A minibinder against a putative bacterial pterin-4-alpha-carbinolamine dehydratase

The target was a putative pterin-4-alpha-carbinolamine dehydratase from bacteria. Its binding site comprised one face of a helix, the edge of a neighbouring beta strand and the adjoining loops.

Target sequence: MSKLSESEVAELLTALTDWELDPESGAIVRHLEFPTFADAIQFVNRVAQDADDHDHHPDIDIRYRRLKVALISHDVGGLTKRDSRMARLIDEQVRRSGM

Starting binder, 79 residues: MSESLFERAERLLEEIRRRGPRNPLEALSELAEIIDREPPDEELLEALAEVIAEYFGGTLDDEGWITFKYHAIKVRFID

Folding the sequences together gives this model.
């Protein structure tokens, strides 16, 4: 899986409007907040299942009911199509959570 | 009062353990139900982080984050 070019990353971000590039890590990041801790953990469990199904795992920081979800392909030190694919799956899980 | 903060945290962990979680995410799911029903104070949440990390093989840092290898997650109970 090849690392995306700068122009490919820019195009990716125009499509993934709820995600932003973290310049320190090179990851794309989405911040989420849920009504309760249980809602946040239920969401994380659904993302974990998608991550297992696609063999690509985001880094998830769970601060009580707030989440920071980060995607990067560590094996290439940058973003790949695996990251954009997982970002779209995560966006769908947000939609299914009624957010 | 004879029950220490650590003993209170271990009692909550035992409630979770009786449900039989198989991994840290299942344990967090059980904990979340307990917390939402009857929110512990921050002091108890800090003690709970210590016992949860020890039991499920997580690493607790000095900022209150528990890092689990499982699914590249880390969790902090205090806002």
């Amino acid at each position: 899986m090849s690392k995306l070019s700068e122009s490919e990353v820019a195009e990716l971000l125009t499509a993934l409007t709820d995600w932003e590039l973290d310049p320190e890590s090179g990851a794309i990041v989405r911040h989420l907040e849920f009504p309760t801790f249980a809602d946040a953990i239920q969401f994380v469990n659904r993302v974990a299942q998608d991550a297992d199904d696609h063999d690509h795992h985001p880094d998830i920081d769970i601060r009580y009911r707030r989440l920071k979800v980060a995607l990067i392909s560590h094996d290439v030190g940058g973003l790949t199509k695996r990251d954009s694919r997982m970002a779209r799956l995560i966006d769908e899980q947000v939609r299914r959570s009624g957010m | 009062m004879s029950e220490s903060l650590f003993e209170r945290a271990e009692r909550l962990l035992e409630e979770i353990r009786r449900r039989g979680p198989r991994n840290p995410l299942e344990a967090l799911s059980e904990l979340a139900e307990i917390i939402d029903r009857e929110p512990p104070d921050e002091e108890l949440l800090e003690a709970l982080a210590e016992v949860i990390a020890e039991y499920f093989g997580g690493t607790l840092d000095d900022e209150g984050w528990i890092t689990f290898k499982y699914h590249a997650i880390k969790v902090r109970f205090i806002d």

All structures and binding effects described here were computed, and none was measured in an experiment.

In the starting model, the binder's second helix lay against target Phe37, Ala38, Ile41, Val44 and Asn45. Its second strand ran along the target's strand edge, making backbone hydrogen bonds to Ile60, Ile62 and Tyr64. Each variant was made from, and compared with, the best design so far, called the reference.

In the K69E/A72R/K74R variant, predicted binding was stronger than in the starting design. Both strand positions kept their backbone bonds and added salt bridges, Arg72 to target Asp59 and Arg74 to target Asp61. Arg72 also reached the target's His57 and His74, while position 69 had no lasting contact before or after. Matching the acidic strand with arginines probably helped, although no replacement was tested alone. All three were carried forward.

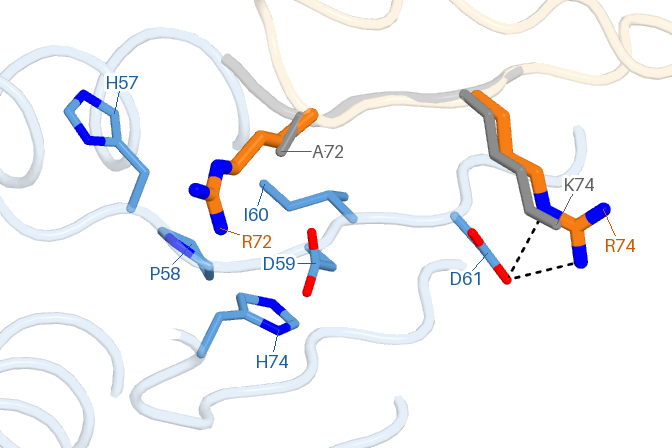
A72R and K74R beside target His57, Asp59, Asp61 and His74, with old side chains in gray, new ones in orange and target residues in blue. In every panel, a dashed line is a polar contact in that particular model; some don't hold up in repeat predictions, and the text doesn't count them.

For L31F/R72W/R76K, the predicted strength of binding shrank, and the reference stood. Trp72 spread over target Val44, Ala48, His57, Pro58 and Ile60 but gave up the Asp59 salt bridge. Phe31 lost the leucine's contact with target Phe37, and Lys76 kept the backbone pairing. Broader packing at position 72 apparently did not make up for the combined losses.

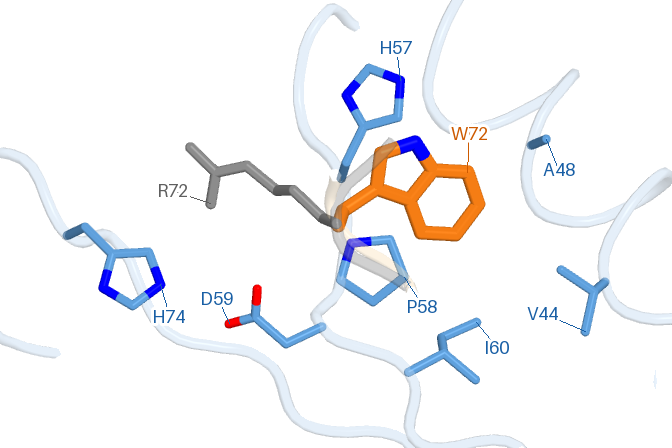
R72W among target Val44, Ala48, His57, Pro58, Asp59 and Ile60.

The verdict on L25S/F77D was a severely impaired binder, by prediction. Leu25 had grazed the target helix and Phe77 had rested on target Phe37. The variant could not be placed reliably, so its contacts were unknown. Putting small polar or charged groups against these largely nonpolar surfaces was a plausible cause.

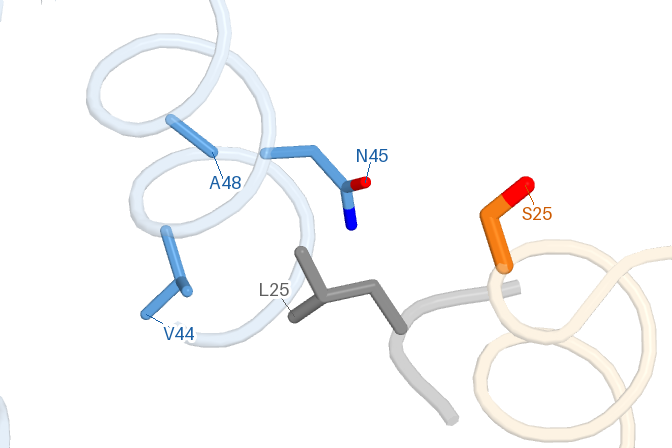
L25S near target Val44, Asn45 and Ala48, with the variant laid onto the earlier design's pose.

The computed outcome of W65D/R74H for engagement of the target was a large loss. Trp65 had covered target Asp61, Ile62 and Arg63, whereas Asp65 found no stable partner. Binder His74 preserved the backbone bonds but not the salt bridge to Asp61. That target aspartate thus lost both its aromatic cover and a countercharge, and either could have mattered.

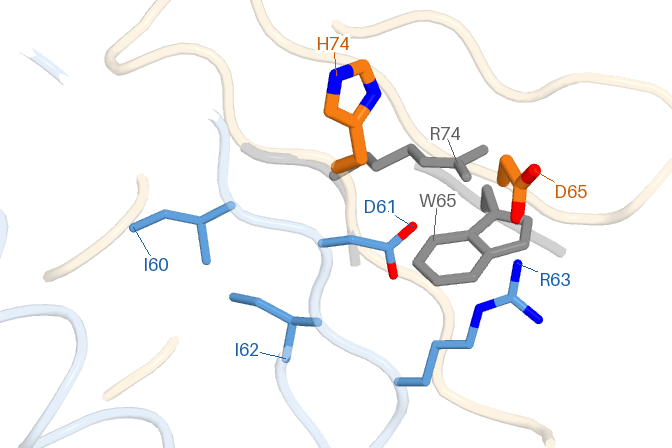
W65D and R74H opposite target Ile60, Asp61, Ile62 and Arg63.

In this binder, I73L/F77M boosted predicted binding. Leu73 settled against target Ile60, which the isoleucine had only brushed in the reference, and Met77 maintained the contact with target Phe37. Elsewhere, binder Asp36 gained packing and a hydrogen bond to the Phe37 backbone. Both replacements stayed hydrophobic, suggesting a gain from shape, and the pair entered the reference.

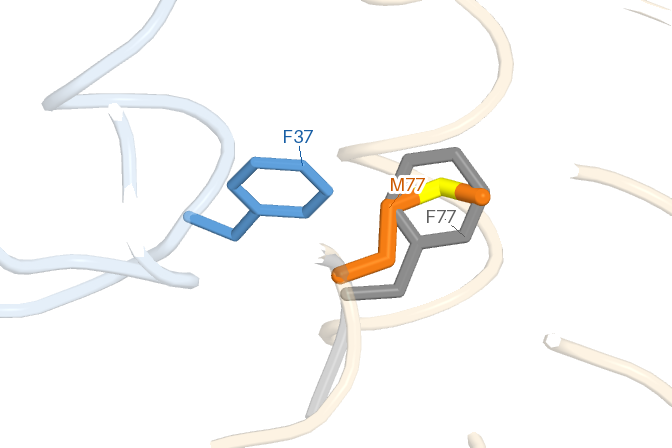
F77M next to target Phe37.

What I16V/S29R/I78E did to modelled binding was weaken it. Ser29 had hydrogen-bonded to target Asn45, while Arg29 only skimmed that residue and Ile41. Glu78 stayed at the fringe, near target Arg63 and Tyr64. Position 16 had no steady contact with the target, so any effect there was presumably indirect.

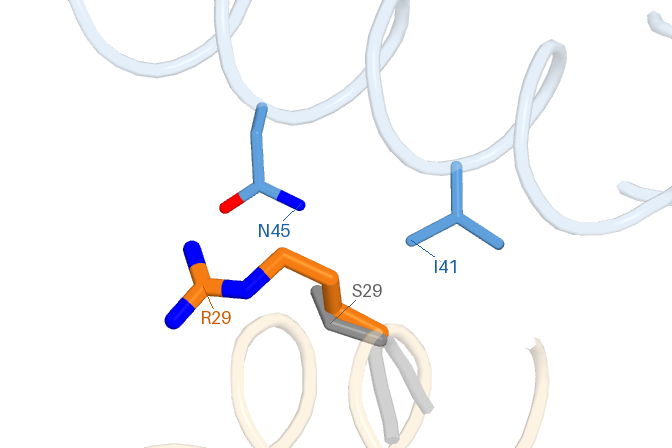
S29R beside target Ile41 and Asn45.

In the R72G/L73M variant, the predicted association was far weaker than in the reference. Gly72 retained the backbone bond to target Ile60 but shed everything the arginine side chain had supplied, including the Asp59 salt bridge. Met73 leaned on target Ile62 instead of Ile60, and binder His71 lost its hydrogen bond to target Asp52. Glycine's flexibility may also have loosened the strand.

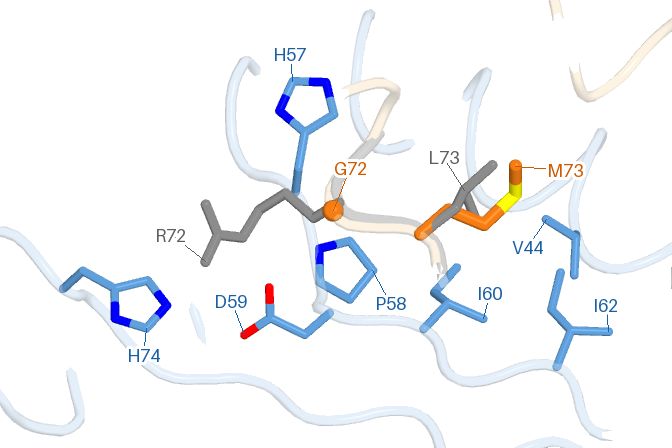
R72G and L73M with target His57, Asp59, Ile60 and Ile62.

With L28W/R72Y/D79K, computed binding fell sharply. In the reference, Leu28 had touched target Ile41, while Arg72 and Asp79 had formed salt bridges with target Asp59 and Arg66. No trustworthy arrangement of the new complex emerged. Added bulk, a removed charge and a reversed charge were all candidate explanations.

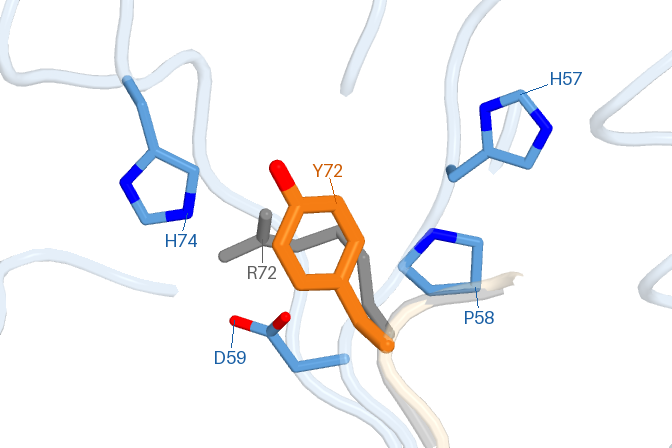
R72Y with target His57, Pro58, Asp59 and His74.

The E33P/L45M/Y70G variant was predicted to be an improved binder. Pro33 dropped a faint contact with target Ala38, while Met45 and Gly70 came just within reach of target Phe37 and His57, respectively. These marginal contacts hardly explained the result. The interface also adjusted elsewhere: binder Ile35 and Pro39 met target Tyr64, Trp65 moved from target Ile62 and Arg63 toward Asp59, and Leu28 left target Ile41. The benefit may have come from this resettling, and all three replacements were kept.

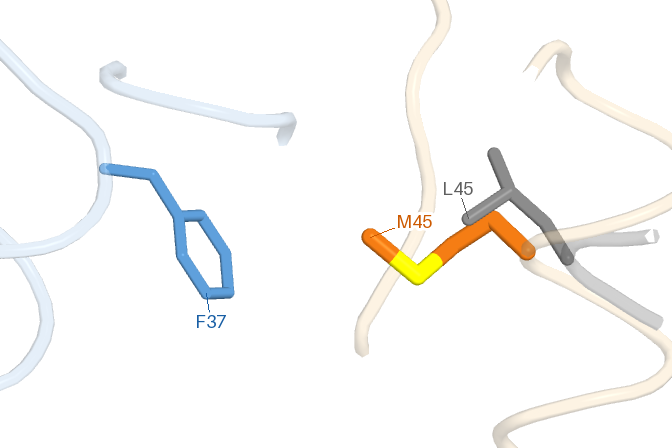
L45M near target Phe37, with the old binder laid onto the new pose.

The outcome of I35W/D36S/R74H was a large loss of predicted affinity. Asp36 had lain against target Thr36 and Phe37 and bonded to the backbone of Phe37 and Ala38, at the start of a helix, where a carboxylate is well suited. Of those contacts, Ser36 kept only the Ala38 bond. Trp35 still touched Phe37 but no longer packed against target Tyr64, and binder His74 offered target Asp61 a hydrogen bond in place of a salt bridge. Losing the two charged side chains probably contributed.

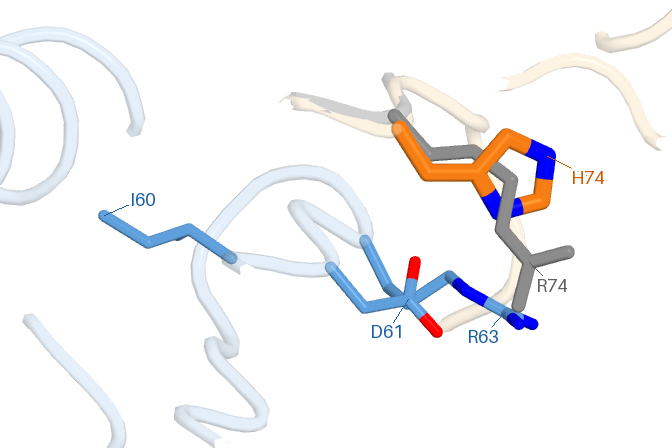
R74H opposite target Ile60, Asp61 and Arg63.

T59E/V75I reduced binding in the model. Val75 had fitted against target Phe37 and Ile62, but the larger Ile75 only grazed Ile62, and neighbouring Arg76 lost its backbone bond to target Tyr64. Binder position 59 remained off the interface. The extra carbon at 75 may have disturbed the strand's fit, though an indirect effect of Glu59 could not be excluded.

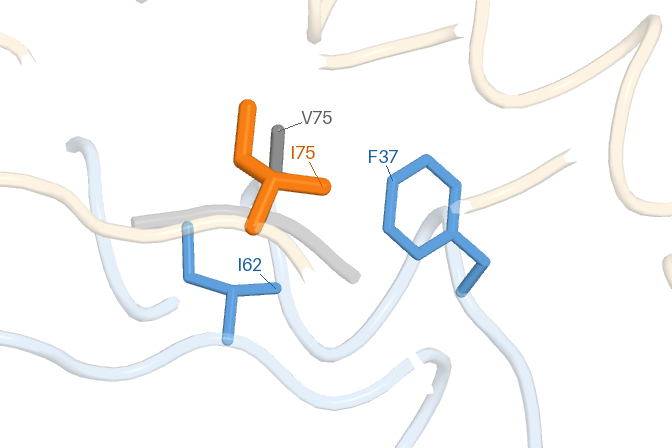
V75I beside target Phe37 and Ile62.

What S29R/I78E did to predicted binding was leave it about as it was, so the reference stayed. Here Arg29 kept the hydrogen bond to target Asn45 and touched Ile41, while Glu78 formed a salt bridge with target Arg66. The added contacts brought no clear net benefit. The result cast suspicion on I16V in the earlier variant containing this pair, but the reference had changed in between.

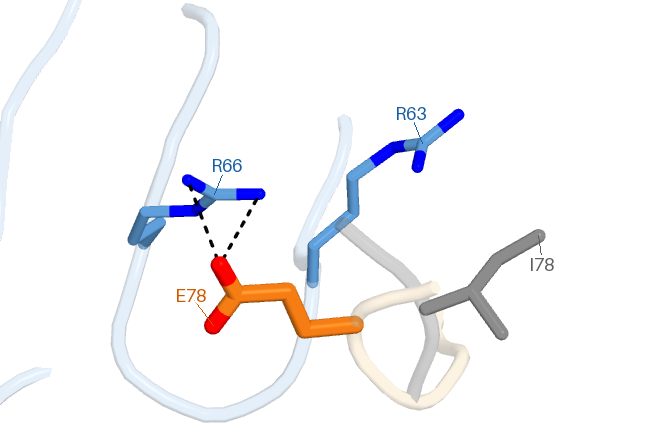
I78E near target Arg63 and Arg66.

In the S29L/V75A/R76D variant, the modelled hold on the target was much weaker. Leu29 exchanged the hydrogen bond to target Asn45 for packing, and Ala75 lost target Phe37 and scarcely reached Ile62. Arg76, which in this reference formed a salt bridge with target Asp61, had sat close to the like-charged target Arg63. Asp76 paired with that arginine but lost the Asp61 bridge and the backbone bond to Tyr64. Relieving the apparent repulsion was evidently not enough.

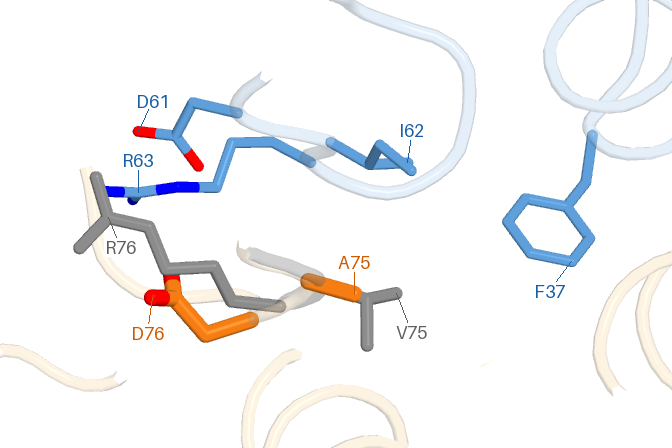
V75A and R76D with target Phe37, Asp61, Ile62 and Arg63.

For H71Y/R76D, expected binding strength dropped steeply. Tyr71 preserved the histidine's contacts with target Ala48, Asp52 and His57 and added a hydrogen bond to the Ala48 backbone. Asp76 kept the strand pairing but formed no salt bridge. The contacts pointed to the charge reversal near target Asp61, although the tyrosine could have carried a cost of its own.

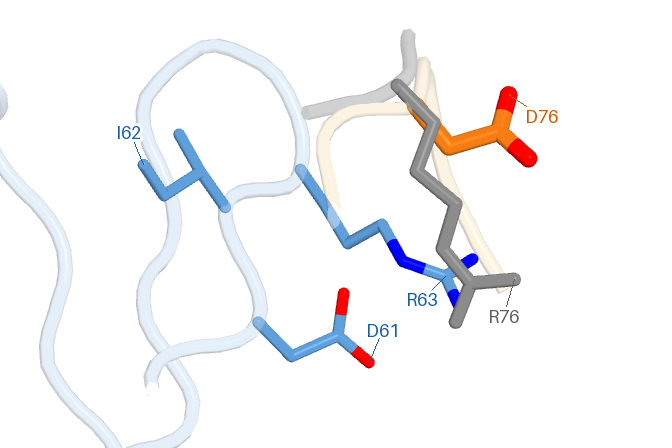
R76D opposite target Asp61, Ile62 and Arg63.

The prediction for W65D/R72Y/D79N was a greatly impaired binder, and its position on the target shifted. Asp65 put a negative charge beside target Asp61, where the tryptophan had lain. Tyr72 lost both the salt bridge to target Asp59 and the backbone bond to Ile60, and Asn79 let go of target Arg63. Binder Arg74 also lost its bridge to Asp61, consistent with a general breakdown of charge matching along the strand.

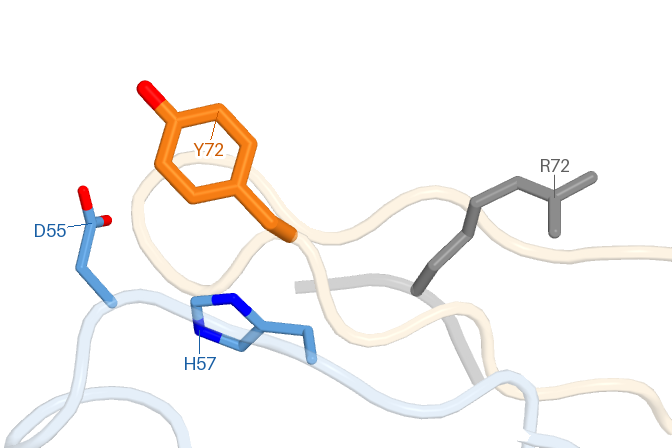
R72Y near target Asp55 and His57, with the old binder laid onto the new pose.

The computed result of A32L/E69N/M77V was a heavy loss of binding. Ala32 had nestled against target Phe37 and Ala38, whereas Leu32 touched Ala38 and Ile41. Val77 lost the contact that methionine had by then made with target Tyr64, and position 69 stayed peripheral. Binder Ile35 and Asp36 lost packing on target Tyr64 and Thr36, respectively, as might happen if the larger leucine nudged the helix aside.

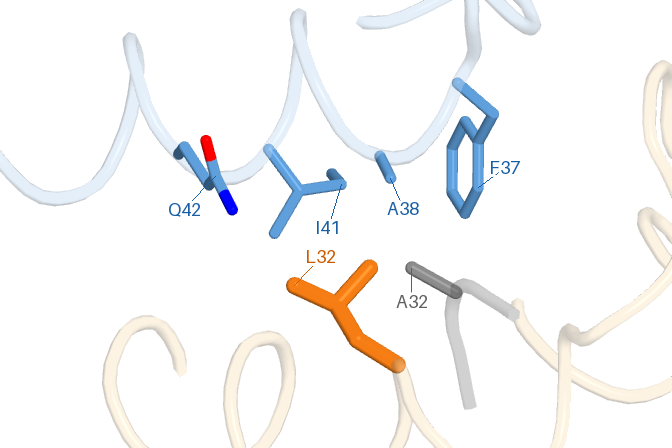
A32L among target Phe37, Ala38, Ile41 and Gln42.

In this binder, R72Y/R74K/R76F greatly reduced predicted binding. Tyr72 had no persistent contact, Lys74 only brushed the target strand, and Phe76 lay against target Asp61 and Arg63. The salt bridges and backbone bonds of all three positions disappeared together, suggesting that the arginines had helped hold the strand in place.

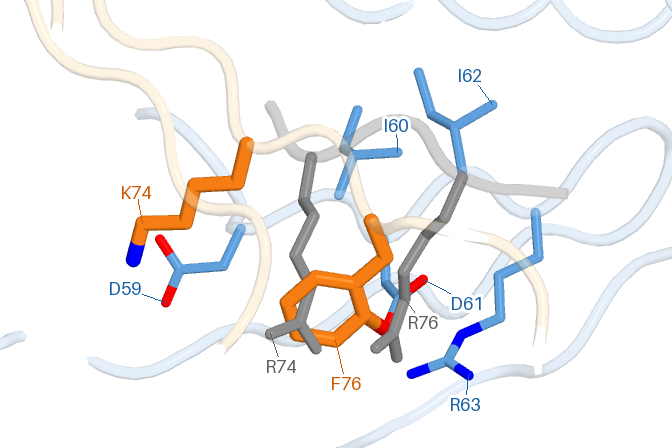
R74K and R76F along the target strand from Asp59 to Arg63.

What D36T/H71Q/R76W did to computed binding was weaken it severely. Thr36 merely touched target Ala38, without the aspartate's hydrogen bonds. Gln71 kept target His57 but lost Ala48 and Asp52, and Trp76 retained only the backbone bond to target Ile62. Polar contacts failed on the binder's helix and at both ends of its strand, so the blame could not be assigned to one replacement.

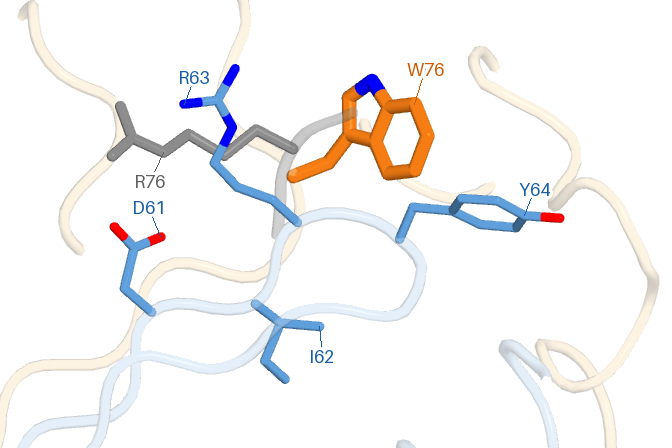
R76W beside target Asp61, Ile62, Arg63 and Tyr64.

The best design overall carried E33P/L45M/K69E/Y70G/A72R/I73L/K74R/F77M. It was predicted to bind far better than the start, and its interface was modelled with confidence.

Final sequence: MSESLFERAERLLEEIRRRGPRNPLEALSELAPIIDREPPDEELMEALAEVIAEYFGGTLDDEGWITFEGHRLRVRMID

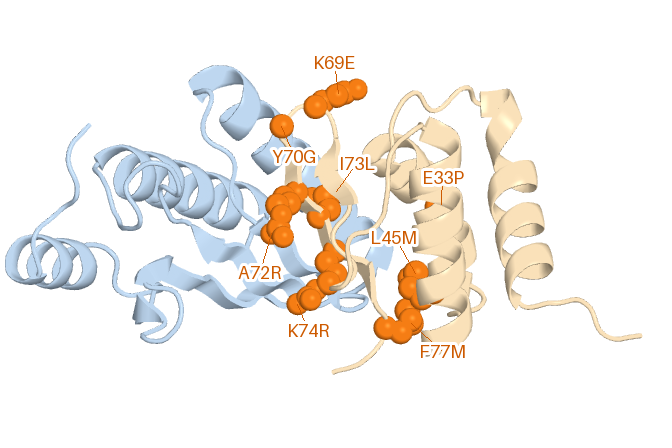
The whole final complex, with the target in pale blue, the binder in pale orange and side chains that differ from the start as orange spheres.

The predictions favored a binder strand paired with the backbone of target Ile60, Ile62 and Tyr64, with arginines at 72, 74 and 76 facing target Asp59 and Asp61, and Trp65 lying alongside. Between the arginines they favored closely fitted aliphatic side chains, Leu73 on target Ile60 and Val75 on target Phe37 and Ile62. At either end, binder His71 bonded to target Asp52 and hydrophobic Met77 rested on target Tyr64. On the binder's helix, the preferred arrangement had Leu25 against target Val44, small Ala32 and nonpolar Ile35 against target Phe37, and Asp36 capping the target helix, while positions 29 and 78 appeared more tolerant.

Because replacements always came in groups, these individual preferences remained inferences. The predictions disfavored variants that removed the strand arginines, placed acids at 65 or 76, resized 32 or 75, replaced Asp36, or made the hydrophobic contacts polar. Extra packing or a new salt bridge did not by itself ensure stronger predicted binding.